# Shaping a nanobody against PqqD

The starting design is a nanobody modelled against coenzyme PQQ synthesis protein D (PqqD) from Nocardiopsaceae.

Target: MHSRHLAPVLDNAEEGSLLDSVYQHGDTMFNVPQMNRIKRELARIRDAHPDLRTSVEVLEILIDKAVLDRGYLWISGD

Starting nanobody: QVQLVESGGGLVQAGGSLRLSCAASGRTFSIYIIGWFRQAPGKEREFVAAISWGNGNPYYADSVKGRFTISRDNAKNTVYLQMNSLKPEDTAVYYCAATTARIVNSGDEDAWYWGQGTQVTVSS

Structure prediction before any mutation:
Amino acid sequence: MHSRHLAPVLDNAEEGSLLDSVYQHGDTMFNVPQMNRIKRELARIRDAHPDLRTSVEVLEILIDKAVLDRGYLWISGD
Amino acid sequence: QVQLVESGGGLVQAGGSLRLSCAASGRTFSIYIIGWFRQAPGKEREFVAAISWGNGNPYYADSVKGRFTISRDNAKNTVYLQMNSLKPEDTAVYYCAATTARIVNSGDEDAWYWGQGTQVTVSS
């Protein structure tokens, strides 16, 4: 049940960021280097929007597991 | 809730081609991503290729880019993996997989529905 945490975070993504690209392209797959960039984007969102701390943390856990497994992450925009 | 049935596996010589099919049934309208993983003996299951159910965008692991093509037949709820320029290292059981989760990682096997697998063997 990660979907409810995703939308608030995407709504607050910086223009031009990787998280912002989900809205531009619909579905997006991210590799490990891109996932590490997303973690930095998530940290900035948390700093700017403390009310999103729990949602950011849920996403960070999912990303950390994908990085550990040397896997991929898919985020569907719509 | 989603059922996946693979077909099209077999034995093929190196340099050859093979086309895998995956028929999806059940609550297919809930699928976000559908595609293929593979597992060789003694190795971990690895992502191969996937396609977005909604917009048709394809995704490929680096090891198969340029050789494999994923496509979808909307009328049949079927996904195809065209495998060209096959190498012995492509030998594996190929699994169709689909997710109904909006965010998913390739290593979270519980977030995917899995087919039964189809054997692909590439001889040298």

Numbering runs sequentially along each chain, without an antibody scheme. The nanobody's CDR3 pairs backbones with the target strand spanning Y72 to S76 and reaches the neighbouring helices. CDR2 meets target D27 to M29, while CDR1 residue I33 and framework residue F47 rest on target W74.

Binding has not been measured: every structure and effect here comes from a prediction model. Mutations are always in the nanobody, and each mutant is built on and compared with the incumbent, the best design so far.

## CDR3 and CDR2 along the strands

Problem: What do R102S, N105T and W112L do in CDR3?

Solution: Predicted binding is much weaker. In the incumbent, R102 hydrogen-bonds to the target backbone at S76 and G77, N105 does so at L62, and W112 covers target W74. The mutant cannot be placed reliably, so its contacts are unknown.

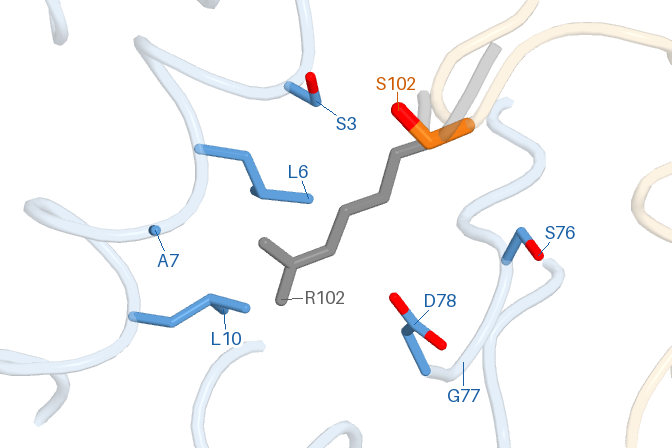
R102S near target S3, L6 and S76, with the old side chain gray, the new one orange and target residues blue. Each close-up shows one of several predicted models, with close polar atoms joined by dashes; some don't hold up in repeat predictions, and the text doesn't count them.

Problem: How do S52A and Y59Q in CDR2 fare with R102E?

Solution: The mutant is a poorer predicted binder, and its pose is uncertain. S52 and Y59 both hydrogen-bond to target D27. Alanine lacks the hydroxyl, and glutamine lacks the ring that lies on target M29 and W74.

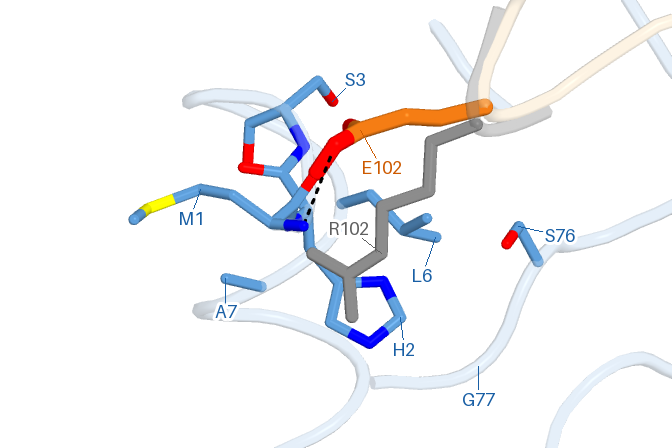
R102E beside target S3, L6 and S76.

Problem: What follows from N55L and Y59V in CDR2, plus V104I in CDR3?

Solution: They are expected to hurt badly, and no dependable pose emerges. N55 only grazes the target and V104 pairs backbones with target W74. Valine at 59 is probably too short to replace tyrosine's packing.

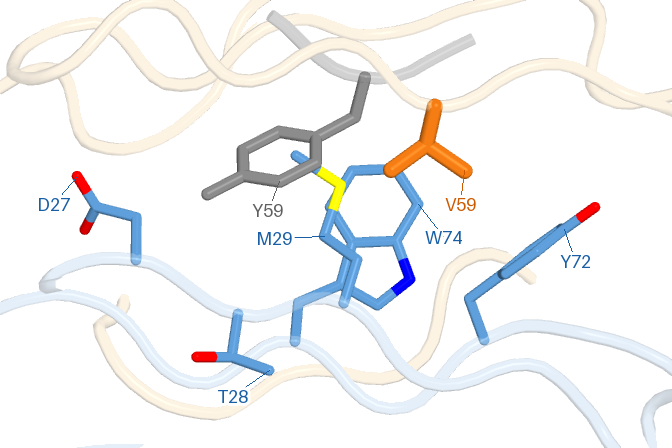
Y59V facing target D27, M29 and W74.

Problem: What about Y59M, V104I and S106T?

Solution: Predicted binding is weaker, with the placement in doubt. Methionine lacks tyrosine's hydroxyl. V104 and S106 pair with target W74 and Y72, where an extra methyl on each might crowd the strand.

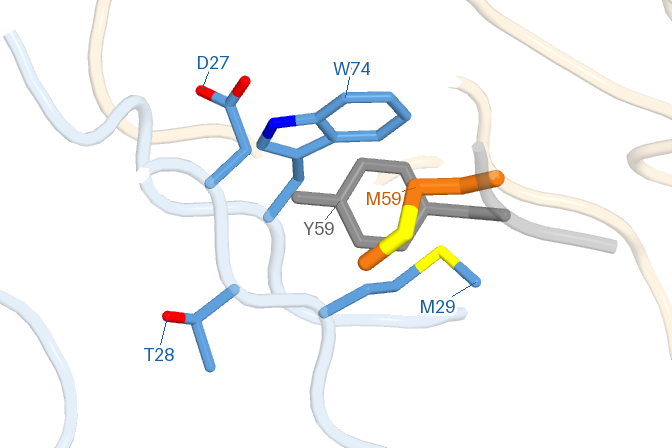
Y59M with target D27, T28, M29 and W74.

Problem: How does the combination Y59H, I103T and V104I perform?

Solution: It makes a far poorer predicted binder, without a trustworthy pose. I103 occupies a largely hydrophobic pocket of target H2, L6, L62, L73 and I75, which small, polar threonine would likely fill poorly.

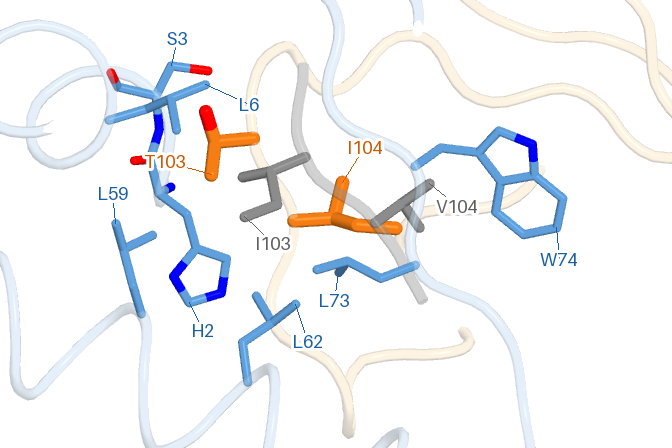
I103T and V104I, laid onto the earlier design's pose, near target L6, L62 and W74.

## CDR1 and the helical face

Problem: What happens with Y32F in CDR1 and N105T in CDR3?

Solution: Predicted binding is stronger, and this mutant becomes the incumbent. Y32 touches target S76, whereas F32 also reaches D27, W74 and I75. T105 gives up asparagine's hydrogen bond but packs against target L62 as well as A66. Broader nonpolar contact at either site may explain the gain.

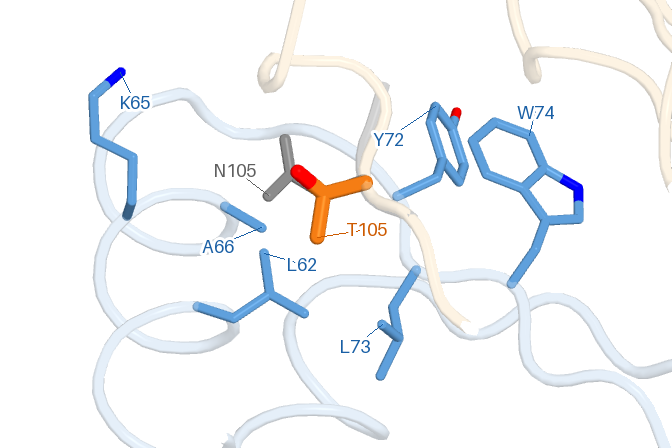
N105T against target L62, K65 and A66.

Problem: How do Y59R, I103Y and G107R change things?

Solution: Predicted binding is far weaker. Y103 finds hydrogen bonds to the target backbone at H2 and S3 but leaves L73, and R107 meets target A66 and D69. R59 retains only target M29, and S52 loses its bond to target D27. The losses apparently outweigh the gains.

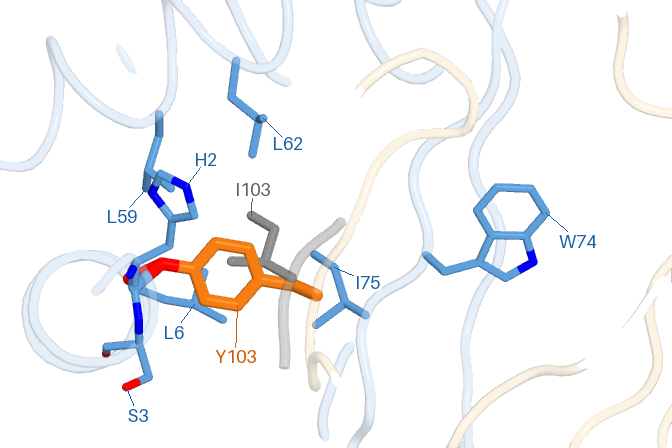
I103Y among target H2, S3, L6 and L62.

Problem: What is the effect of Y59F with S106R and D108E in CDR3?

Solution: The set is expected to hurt greatly and leaves the pose unresolved. Phenylalanine cannot make tyrosine's hydrogen bond to the target D27 backbone, and arginine may be too bulky beside target Y72. D108 has little contact to lose.

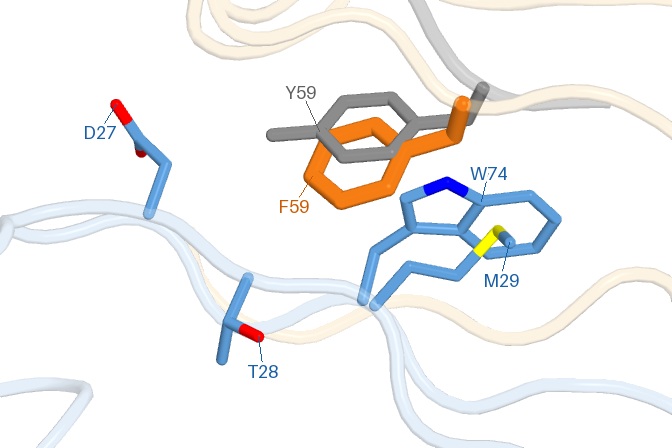
Y59F near target D27, M29 and W74.

Problem: How does CDR3 respond to A101I, I103L and G107T?

Solution: The result is a poorer predicted binder. I101, like alanine, only brushes target S3, while T107 settles against target D69. L103 trades target L73 for L59, and F32 slips off target D27, W74 and I75, suggesting a shifted fit.

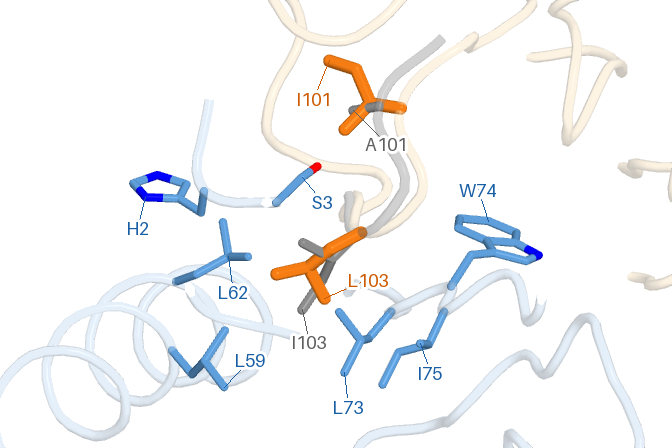
I103L and A101I near target S3, L59, L62 and L73.

## The D27 edge and the flanks of CDR3

Problem: What comes of S52N, R102Q and W112V?

Solution: Predicted binding is much weaker, and the model cannot settle on a pose. Asparagine may not reproduce serine's bond to target D27, and valine offers target W74 far less surface than tryptophan. Whether Q102 keeps the pairing with target S76 is unknown.

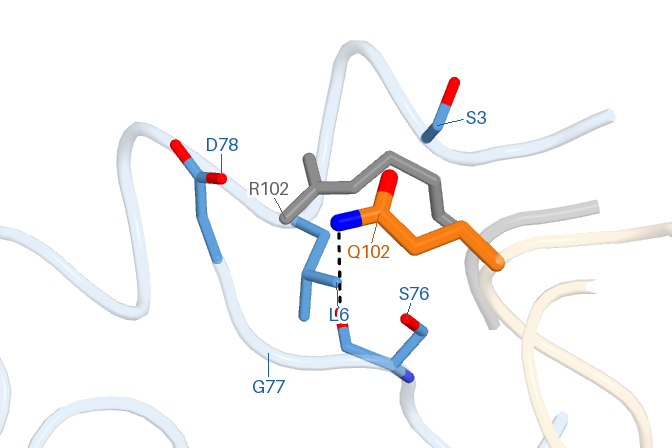
R102Q beside target S3, S76 and D78.

Problem: How does the pair Y59E and I103T fare?

Solution: It gives a much poorer predicted binder with no reliable placement. Glutamate would bring negative charge near target D27, and threonine a hydroxyl into the hydrophobic pocket. Either could be responsible.

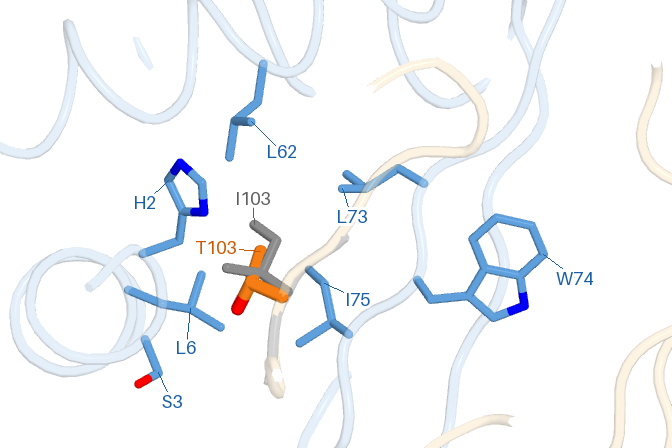
I103T with target L6, L62, L73 and I75.

Problem: What do I33L in CDR1, N55R and G107T do together?

Solution: They are expected to help, and all enter the incumbent. L33 stays on target W74. Where N55 hardly made contact, R55 forms salt bridges with target D27 and D78. T107 rests on target A66 and D69, hydrogen-bonding to the A66 backbone. Charge pairing is a plausible contributor, though no mutation is tested alone.

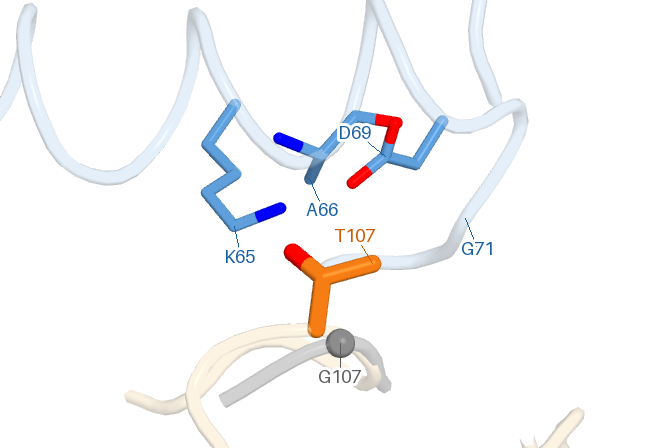
G107T beside target K65, A66 and D69.

Problem: What about N57H in CDR2 with A101T and T105M?

Solution: Predicted binding becomes far weaker. H57 keeps the hydrogen bond to target D27 and adds contact with H25, while T101 remains peripheral. M105 exchanges target L73 for K65, and F32 leaves target I75. These modest shifts do not explain so large a drop.

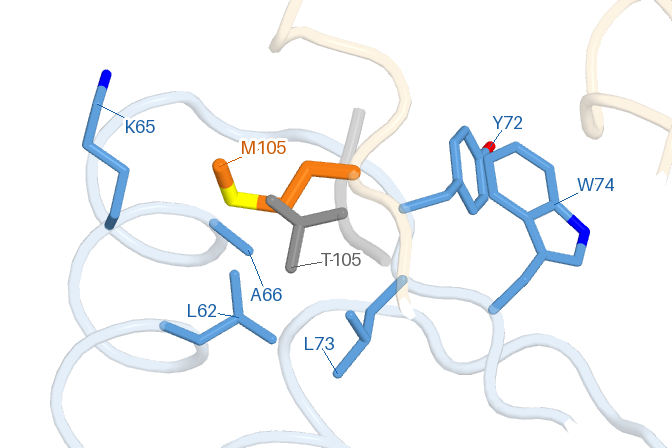
T105M near target L62, K65, A66 and L73.

## Around target W74 and S76

Problem: How do V104F, S106V and W112M perform?

Solution: They are expected to hurt severely, and the pose is uncertain. All replace residues lying on target W74. Phenylalanine may crowd the strand, valine removes the hydroxyl near target Y72, and methionine gives up an aromatic surface.

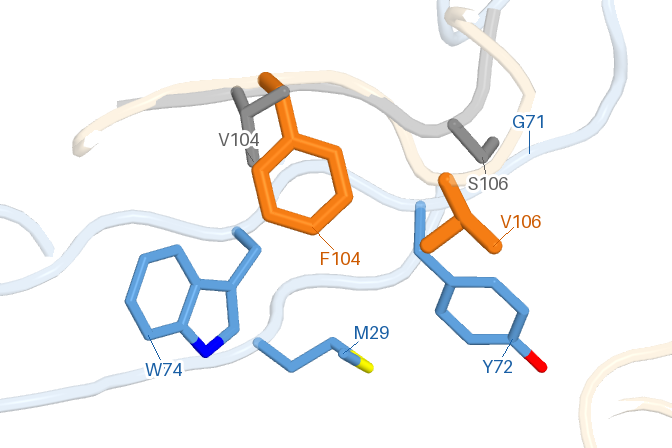
V104F and S106V by target Y72 and W74.

Problem: What results from S52I, Y59I and S106Y?

Solution: This is a far poorer predicted binder, lacking a credible pose. Neither isoleucine side chain can replace the hydrogen bonds to target D27, and tyrosine may not fit where S106 meets the strand.

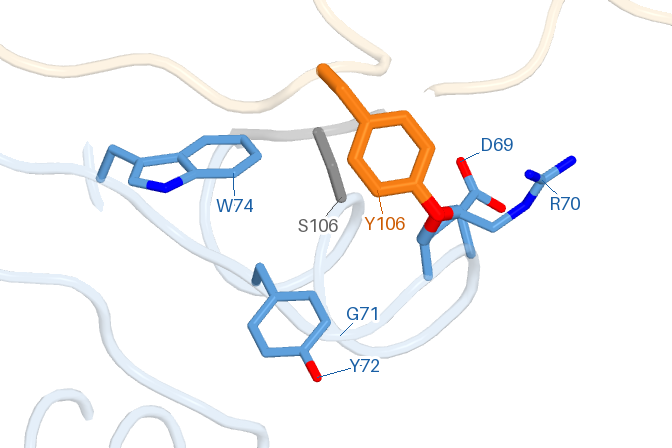
S106Y near target G71, Y72 and W74.

Problem: What changes with G54I in CDR2, R102N and T107V?

Solution: Predicted binding is stronger, and the incumbent takes all three. I54, like glycine, makes no lasting target contact. N102 preserves the backbone pairing with target S76 and lies against S3. V107 drops threonine's hydrogen bond but adds target K65 to A66 and D69, so nonpolar packing may suffice there.

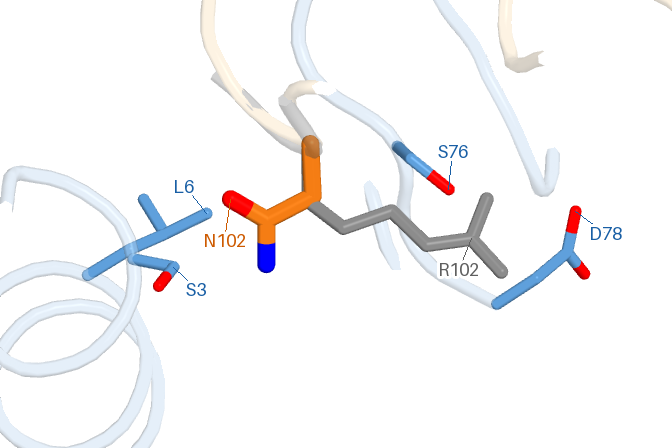
R102N between target S3 and S76.

Problem: How do Y59T and D108S compare?

Solution: The pair is expected to hurt. T59 keeps target M29 and hydrogen-bonds to W74, but loses tyrosine's bonds to D27 and its packing on T28 and W74. Framework E44 also comes near the like-charged target D69. Position 108 remains marginal, making Y59T the likelier cause.

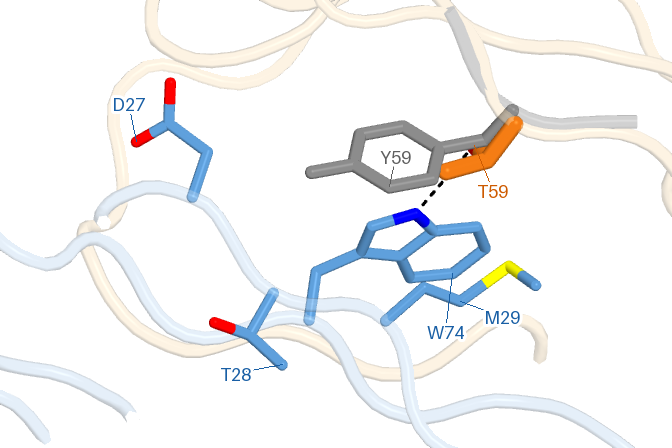
Y59T facing target D27, M29 and W74.

## The interface as a whole

The best design carries Y32F, I33L, G54I, N55R, R102N, N105T and G107V. Its predicted binding is much stronger than the starting design's, and its interface is modelled with confidence.

Final nanobody: QVQLVESGGGLVQAGGSLRLSCAASGRTFSIFLIGWFRQAPGKEREFVAAISWIRGNPYYADSVKGRFTISRDNAKNTVYLQMNSLKPEDTAVYYCAATTANIVTSVDEDAWYWGQGTQVTVSS

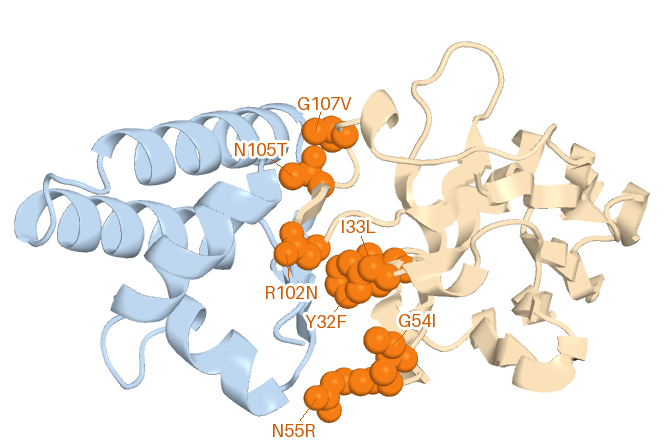
The final complex, with the target pale blue, the nanobody pale orange and side chains that differ from the start as orange spheres.

Mutations always arrive in groups, so preferences at single positions are inferences. The predictions favor backbone pairing of nanobody N102, V104 and S106 with target S76, W74 and Y72, and isoleucine at 103 in the hydrophobic pocket. They favor surrounding target W74 with nonpolar and aromatic side chains: F32, L33, F47, Y59 and W112.

Target D27 appears to want hydrogen-bond donors at nanobody positions 52, 57 and 59, with arginine at 55 pairing with nearby target D78. Compact T105 and V107 suit the target helix around A66. The predictions discourage enlarging V104 or S106 and replacing S52, Y59, I103 or W112: every mutant that does so is a poorer predicted binder.